Client: The site on my target, the Eubacteriales immunity protein Imm1, features a tryptophan on a strand. The target sequence is MLVCANNGNFPANDKDELKTALNAACGEIWLGEGTDSYPCMAILCCEDGASINYFESEGGTAYVSIGDKTRHGTIDVNIDGEVYQLSRGQIVPEEKILEIAEAFMNEMKLPECVEWEKI
My starting antibody Fv is VH: EVQLVQSGAEVKKPGESLKISCKGSGYSFTDYSIGWVRQMPGKGLEWMGVIHPKYDNKRYSPSFQGQVTISADKSISTAYLQWSSLKASDTAMYYCARSLTKSESYGSPAGLDVWGKGTTVTVSS VL: QSVLTQPPSASGTPGQRVTISCSGSSSNTGGYTFYWYQQLPGTAPKLFIYRDDKRPSGVPDRFSGSKSGTSASLAISGLRSEDEADYYCAARVPPRRKGVFGTGTKVTVL

In silico complex, binder last:
């Protein structure tokens, strides 16, 4: 498993390494077996959690996380001067990020510990 | 059949507002990101930003953050690029383009397979 | 900060092979995913190469793309007068998925 971020690429082969890698990673985070592999997962962190996308294959089926559906509007996240406006309803809590990432690392498929909406 | 139809050419004065449009047809508008690209007279292509119409998630190039607003109205399959106060340096051709594949919920600008014909914006005193 | 540098011009006679380079920076990030656009005079860009070496339907097979590290190349074999255009590379830099356009190359058919 490779944790790819704006500040570097961080290998992870177990849960402890994954936690260390995710804590070190800044900006837009991508999980996969390599930098251009599928399936892959994108994690875009904000103040109160993250929006998570899962890609089964290139141009194929993709999913976005479902967080609190009662939240509306967007959150701004600035990454290297680039501003991302993310839907609040897609934000999963910070404590769920490691659980979702670990499930992906272990099974290399769509994690079942969170709800998903097909893109 | 897949088309992006852009609004017509605009001639404006500095300080005026402007909103130009890009209407998608022949495909599921909310499934693909729409990107905006500027081309100044005699110059190259510059990426401005991208929107995912389904989620209204946006992503701006640093050079354009705070300079423009990107939006969409999915009920009429239309994306927009908007200035609150035009400058002479905004004189350019503006293209909208659709992502090659379905993308992240916040959009990906790199592969653009369907382009509008462009909207010429001229800003002069 | 990422810049894709292309030669400002390239030329050939009909039937020749013309190659256009696109040079990126190797600093800070992994490999690049390259795209190429043709812009005929007075028209919008058209996607000619995606994900380094793939052609969309309708693009002639005399156009080919290749990648080496953080650099890419577009080759036009059997050059025709209708190939006279501006050509732009573009790149997506994993994992950031940042889009950037190259400086552009004007191809002239002599």
């Amino acid at each position: 498993m490779l944790v790819c971020a704006n500040n570097g690429n961080f290998p992870a082969n177990d849960k402890d390494e994954l936690k260390t890698a995710l804590n070190a990673a800044c900006g837009e985070i991508w999980l996969g077996e390599g930098t251009d592999s599928y399936p892959c997962m994108a994690i875009l962190c904000c103040e109160d959690g993250a929006s998570i996308n899962y890609f089964e294959s290139e141009g194929g089926t993709a999913y976005v996380s479902i967080g609190d559906k009662t939240r509306h509007g967007t959150i701004d996240v600035n990454i290297d001067g680039e501003v991302y406006q993310l839907s609040r309803g897609q934000i999963v809590p910070e404590e769920k990020i490691l659980e979702i990432a670990e499930a992906f690392m272990n099974e290399m498929k769509l994690p079942e510990c969170v709800e998903w909406e097909k893109i | 059949e897949v088309q992006l139809v852009q609004s017509g050419a605009e001639v404006k004065k500095p300080g005026e507002s402007l909103k130009i449009s890009c209407k998608g047809s022949g495909y599921s508008f909310t499934d693909y990101s729409i990107g905006w690209v500027r081309q100044m007279p005699g110059k190259g292509l510059e990426w401005m930003g991208v929107i995912h119409p389904k989620y209204d998630n946006k992503r701006y190039s640093p050079s354009f953050q705070g300079q423009v607003t990107i939006s969409a109205d999915k009920s009429i399959s239309t994306a927009y690029l908007q200035w609150s106060s035009l400058k002479a340096s905004d004189t350019a051709m503006y293209y909208c383009a659709r992502s090659l594949t379905k993308s992240e919920s916040y959009g990906s600008p790199a592969g653009l397979d369907v382009w509008g014909k462009g909207t010429t914006v001229t800003v002069s005193s | 900060q990422s810049v894709l540098t292309q030669p400002p011009s390239a030329s050939g006679t009909p039937g020749q092979r013309v190659t256009i380079s696109c040079s990126g920076s190797s600093s800070n990030t992994g490999g690049y995913t390259f795209y190429w656009y043709q812009q005929l005079p007075g028209t919008a860009p058209k996607l000619f190469i995606y994900r380094d070496d793939k052609r969309p339907s309708g693009v002639p097979d005399r156009f080919s793309g290749s990648k080496s590290g953080t650099s890419a190349s577009l080759a036009i074999s059997g050059l025709r007068s209708e190939d006279e255009a501006d050509y732009y590379c573009a790149a997506r830099v994993p994992p950031r998925r940042k889009g950037v356009f190259g400086t552009g190359t004007k191809v002239t058919v002599l």

Consultant: That is target W30, numbering sequentially along each chain, the antibody's included. All structures and binding outcomes here come from computation, not measurement. Each trial is compared with the baseline, the best design so far.

Client: Is heavy-chain Y55P with light-chain R96Y likely to strengthen binding?

Consultant: No, it probably weakens it greatly. In the baseline, heavy-chain Y55 rests against target V64 and E117, while light-chain R96 forms a salt bridge with target D80. The variant has no reliable pose, so losing the ring, the charge or both could be responsible.

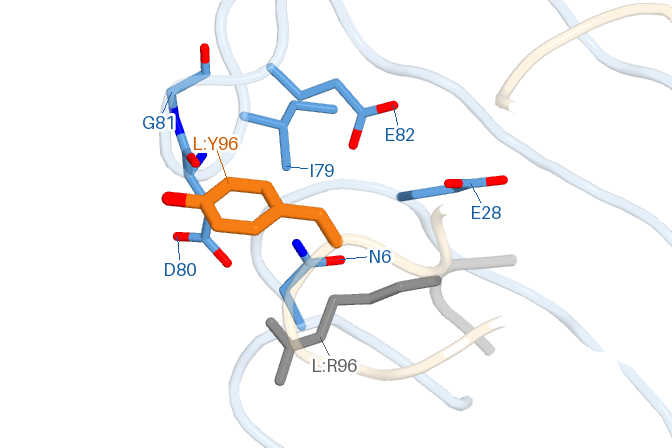
Light-chain R96Y overlaid on the earlier pose near target N6 and D80, with the old side chain gray, the new orange and target residues blue. Only one of the repeated predictions is pictured each time, with dashes for its possible hydrogen bonds; the text goes by what most predictions agree on, which may be fewer bonds.

Client: Real talk, is heavy-chain N57F/K102R with light-chain P95S bad news?

Consultant: No, good news: predicted binding rises, and this becomes the baseline. In CDR-H2, F57 trades hydrogen bonds with target S87 and Q90 for packing against L44, Y84 and L86, a hydrophobic patch that plausibly suits a phenyl ring. Heavy-chain R102 only grazes the target, and light-chain S95 loses proline's contacts with target W30. No substitution can be credited alone.

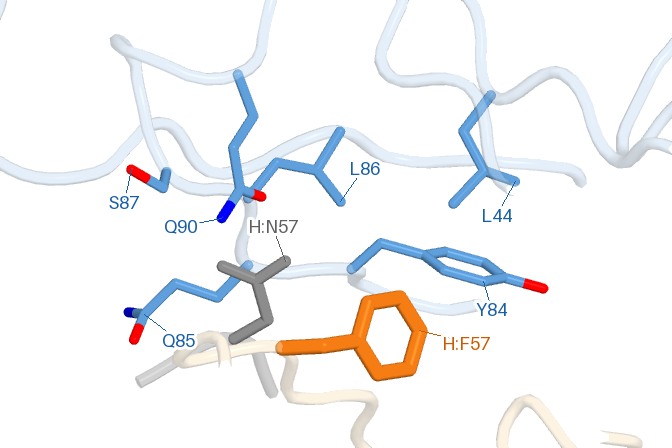
Heavy-chain N57F beside target L44, Y84 and L86.

Client: Should I prioritize heavy-chain K54S with light-chain S95N?

Consultant: Yes, predicted binding rises, so both are carried forward. In CDR-L3, N95 fits against target C4 and T35, and its backbone hydrogen-bonds to W30 and T35. That closer seating may outweigh the hydrogen bond to target I119 lost with heavy-chain K54.

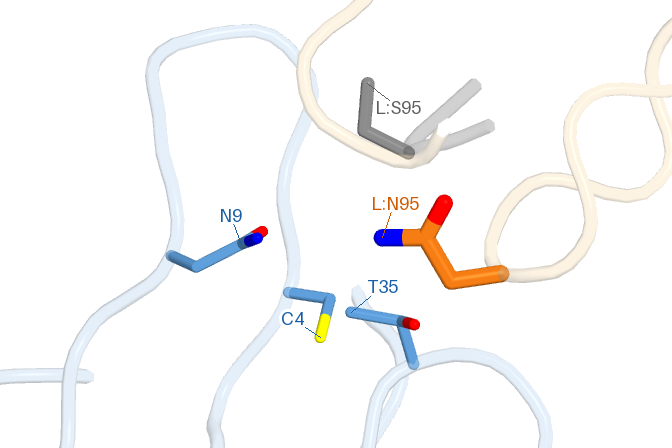
Light-chain S95N near target C4, N9 and T35, with the old binder overlaid on the new pose.

Client: Is heavy-chain Y55W/S103R likely to be harmful?

Consultant: Yes, likely very harmful. R103 in CDR-H3 gains contacts with target F55, A62 and I119, but W55 leaves target V64, and light-chain N95 loses its bond to W30. The bulkier pair may shift the binder out of place.

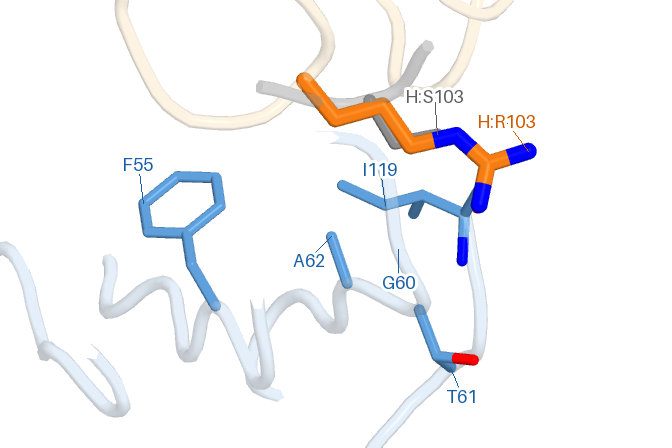
Heavy-chain S103R near target F55, A62 and I119.

Client: Is heavy-chain R102S/Y106L predicted to improve on the baseline?

Consultant: No, it is a large step backward. Y106 spans target E28, W30, A42, L44 and N53, hydrogen-bonding to N53. Leucine reaches W30, N53 and F55 but has no hydroxyl, and probably fills the space less well. S102 also gives up arginine's contact with target G59.

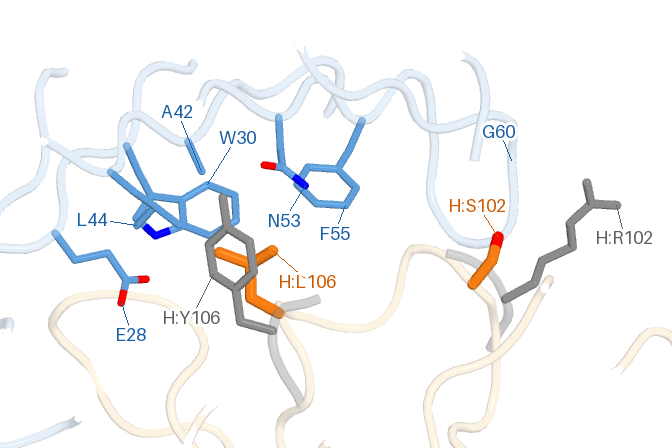
Heavy-chain Y106L/R102S near target W30, L44, N53 and G60.

Client: Would heavy-chain K58I with light-chain N95S strengthen the grip?

Consultant: Yes, the modelled grip strengthens, making this the baseline. I58 loses a hydrogen bond to target Q85 but keeps the packing and the backbone pairing. Isoleucine favors extended backbones, which may suit pairing with this target strand. Heavy-chain F57 picks up contact with target L44, and light-chain S95 stays against C4 and T35, though without the backbone bonds.

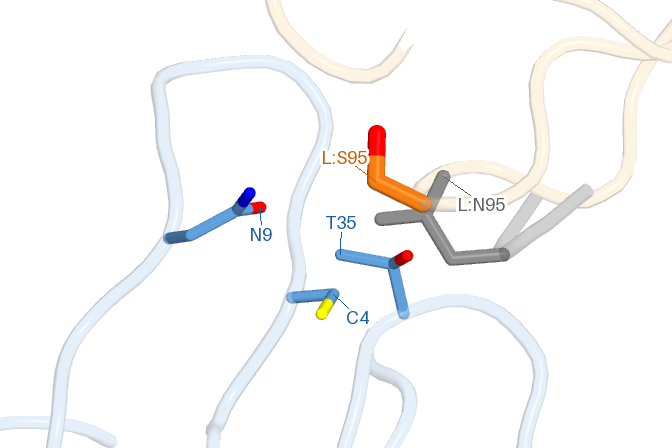
Light-chain N95S beside target C4, N9 and T35.

Client: Is heavy-chain Y55I/R59N likely to strengthen binding?

Consultant: No, it probably weakens it sharply. I55 retains target V64 and I119 but loses the hydrogen bonds to N53 and Q90. N59 hydrogen-bonds to target E82 and V83, yet cannot replace arginine's salt bridges with E28 and E82. Either loss could matter.

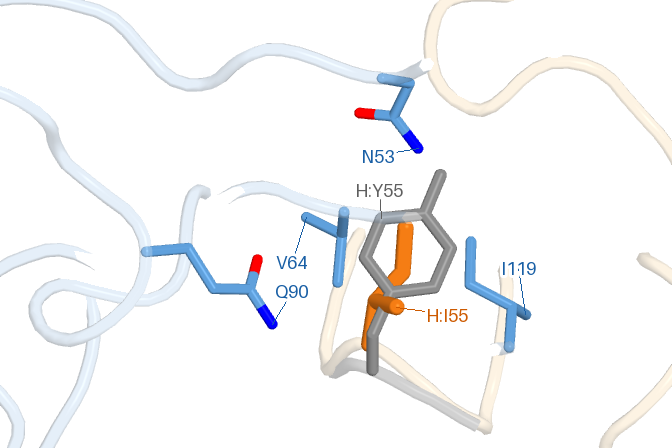
Heavy-chain Y55I among target N53, V64, Q90 and I119.

Client: Is heavy-chain Y55S/Y106I bad news for binding?

Consultant: Yes, predicted binding suffers badly, and no dependable pose emerges. Both tyrosines pair broad packing with a hydrogen bond to target N53. Serine is probably too short to do the same, and isoleucine lacks both ring and hydroxyl.

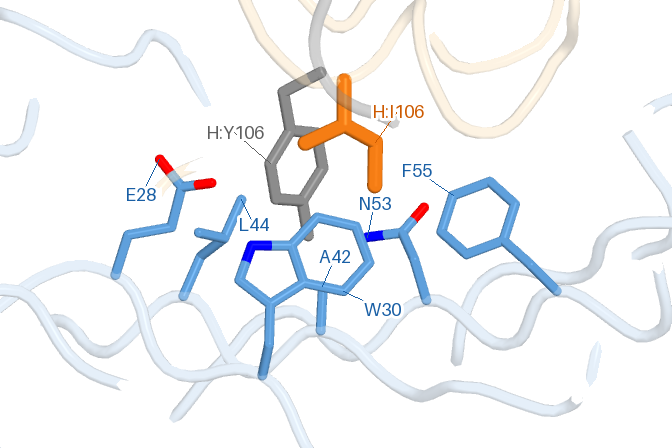
Heavy-chain Y106I near target W30, L44 and N53.

Client: Should I prioritize heavy-chain E104L with light-chain S95W/R97V?

Consultant: No, predicted binding falls steeply. Removing heavy-chain E104 could ease repulsion from target E58. However, light-chain V97 cannot supply arginine's salt bridge to target D36 or its hydrogen bond to Y38, and W95 may crowd target T35. With the pose uncertain, these remain inferences.

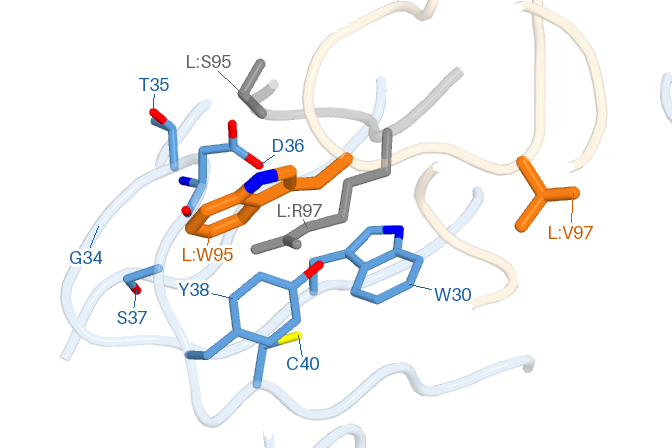
Light-chain S95W/R97V overlaid on the earlier pose near target W30, T35, D36 and Y38.

Client: Is heavy-chain S105G with light-chain R51N likely to do harm?

Consultant: Yes, likely severe harm, with no trustworthy pose. Heavy-chain S105 only brushes target W30 and F55, though glycine could loosen the loop. In CDR-L2, asparagine removes the positive charge that R51 offers target E58.

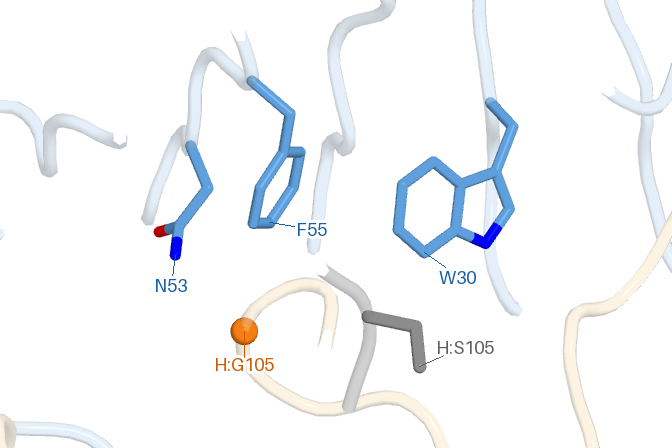
Heavy-chain S105G near target W30, N53 and F55.

Client: Is heavy-chain Y55L/D56Q with light-chain S95K a predicted improvement?

Consultant: No, a major step backward, and the pose is unresolved. Heavy-chain D56 has little contact to lose, but L55 cannot make tyrosine's hydrogen bond to target N53. Light-chain K95 may also be too long for the spot beside target C4 and T35.

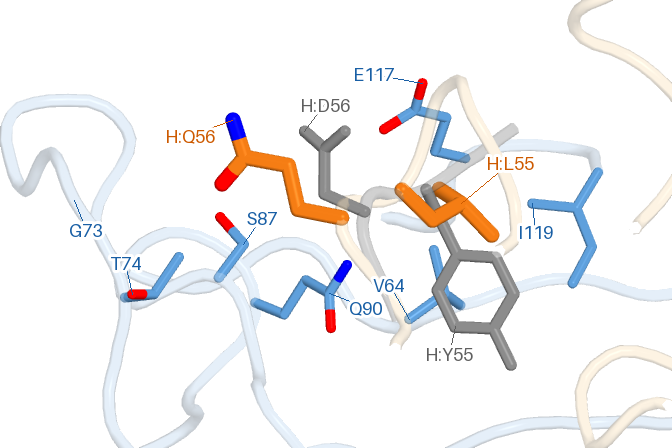
Heavy-chain Y55L/D56Q near target V64, S87, Q90 and I119.

Client: Would heavy-chain Y55W/E104K tighten the binder's hold?

Consultant: No, the predicted hold is far weaker, with no credible pose. K104 could in principle attract target E58, but nothing shows that it helps. W55 now appears in another failing pair, suggesting that an aromatic ring alone cannot stand in for tyrosine between target N53, V64 and I119.

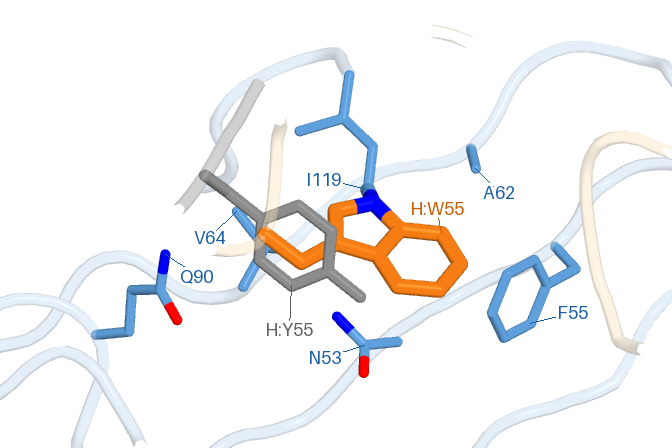
Heavy-chain Y55W among target N53, V64, Q90 and I119.

Client: Is heavy-chain F57R/R59K with light-chain R51Y likely to strengthen binding?

Consultant: No, it probably weakens it drastically, and the placement is uncertain. Heavy-chain R57 brings charge to the hydrophobic patch around target L44 and L86, while K59 may not span E28 and E82 as arginine does. Light-chain Y51 cannot form the salt bridge with target E58.

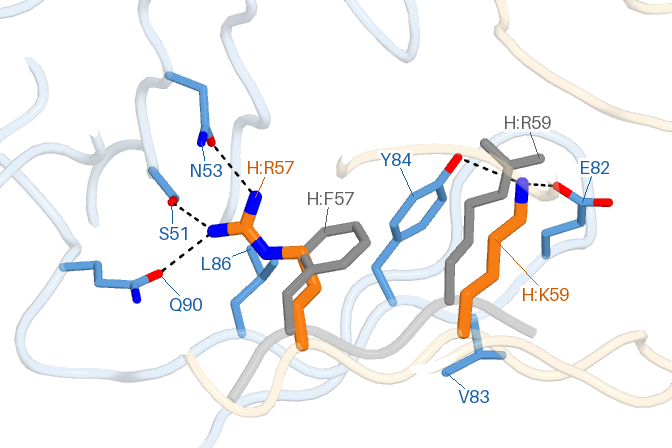
Heavy-chain F57R/R59K near target E82, Y84 and L86.

Client: Is heavy-chain S54D/F57Y bad news?

Consultant: Yes, computed binding suffers heavily, without a convincing pose. S54 sits against I119, the last residue of the target chain, whose terminal carboxylate might repel aspartate. Y57 adds a hydroxyl that may be hard to bury among target L44, Y84 and L86.

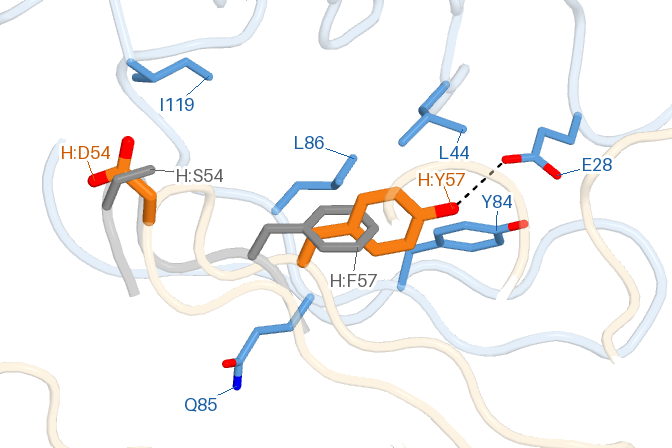
Heavy-chain F57Y/S54D near target L44, Y84, L86 and I119.

Client: Should I prioritize heavy-chain S103R/S105M with light-chain T33K?

Consultant: No, predicted binding drops a long way. Heavy-chain R103 hydrogen-bonds to the backbone of target G60 and I119, and M105 lies against N53 and F55, while light-chain K33 remains peripheral. Meanwhile heavy-chain Y55 loses target N53 and V64, so the larger side chains may displace a more valuable residue.

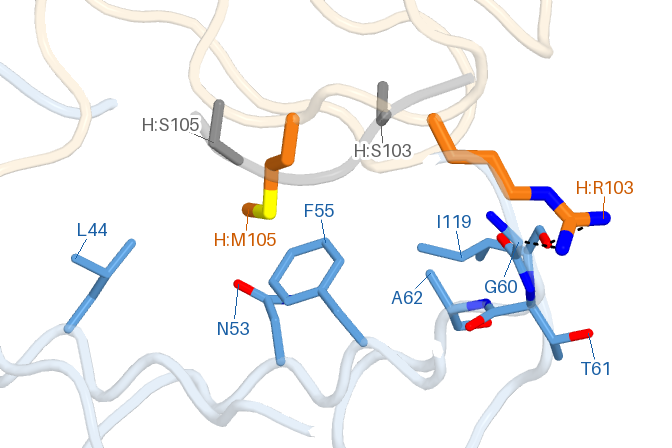
Heavy-chain S103R/S105M near target N53, F55, G60 and I119.

Client: Is heavy-chain S54R with light-chain R51L likely to be harmful?

Consultant: Yes, likely very harmful. Heavy-chain R54 still meets target I119, but light-chain L51 loses the salt bridge with E58. Heavy-chain Y55 also loses its bond to target N53, and F57 its contact with L44, suggesting that the disturbance spreads.

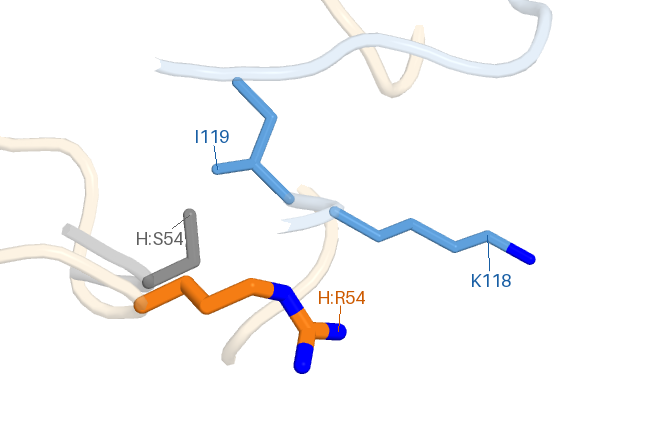
Heavy-chain S54R beside target K118 and I119.

Client: Which design is best overall?

Consultant: The one carrying heavy-chain K54S/N57F/K58I/K102R and light-chain P95S. It is predicted to bind far better than the start, with a confidently modelled interface. Its sequence is VH: EVQLVQSGAEVKKPGESLKISCKGSGYSFTDYSIGWVRQMPGKGLEWMGVIHPSYDFIRYSPSFQGQVTISADKSISTAYLQWSSLKASDTAMYYCARSLTRSESYGSPAGLDVWGKGTTVTVSS VL: QSVLTQPPSASGTPGQRVTISCSGSSSNTGGYTFYWYQQLPGTAPKLFIYRDDKRPSGVPDRFSGSKSGTSASLAISGLRSEDEADYYCAARVPSRRKGVFGTGTKVTVL

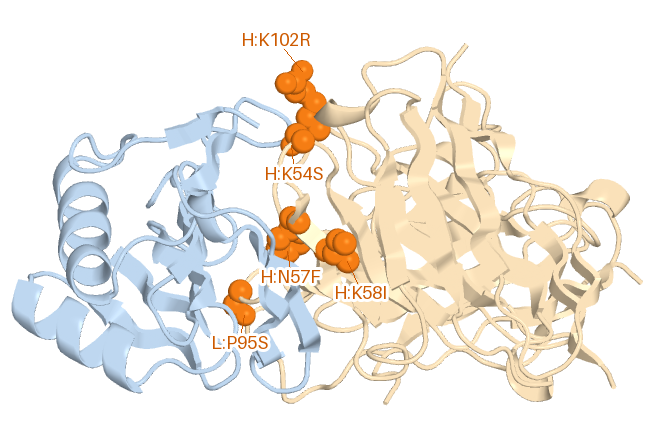
The final complex, with the target pale blue, the binder pale orange and side chains differing from the start as orange spheres.

Client: So what does this target want from a binder?

Consultant: The predictions favor an aromatic core, though substitutions always come in groups, so individual roles are inferred. On the heavy chain, that means F57 on target L44, Y84 and L86, Y106 beside W30, and Y55 against V64 and I119, with both tyrosines hydrogen-bonding to N53. Heavy-chain I58 and Y60 pair their backbones with the target strand at Q85 and V83.

Around that core, they favor positive side chains facing the target's acids: heavy-chain R59 for E28 and E82, light-chain R51 for E58, light-chain R92 and R97 for D36, and light-chain K98 for E82. Small residues appear to suit heavy-chain 54, 103 and 105 and light-chain 95.

They disfavor replacing either core tyrosine, adding charge or a hydroxyl at heavy-chain 57, removing the salt-bridging arginines, and adding bulk to CDR-H3 that wins new contacts at the expense of established ones.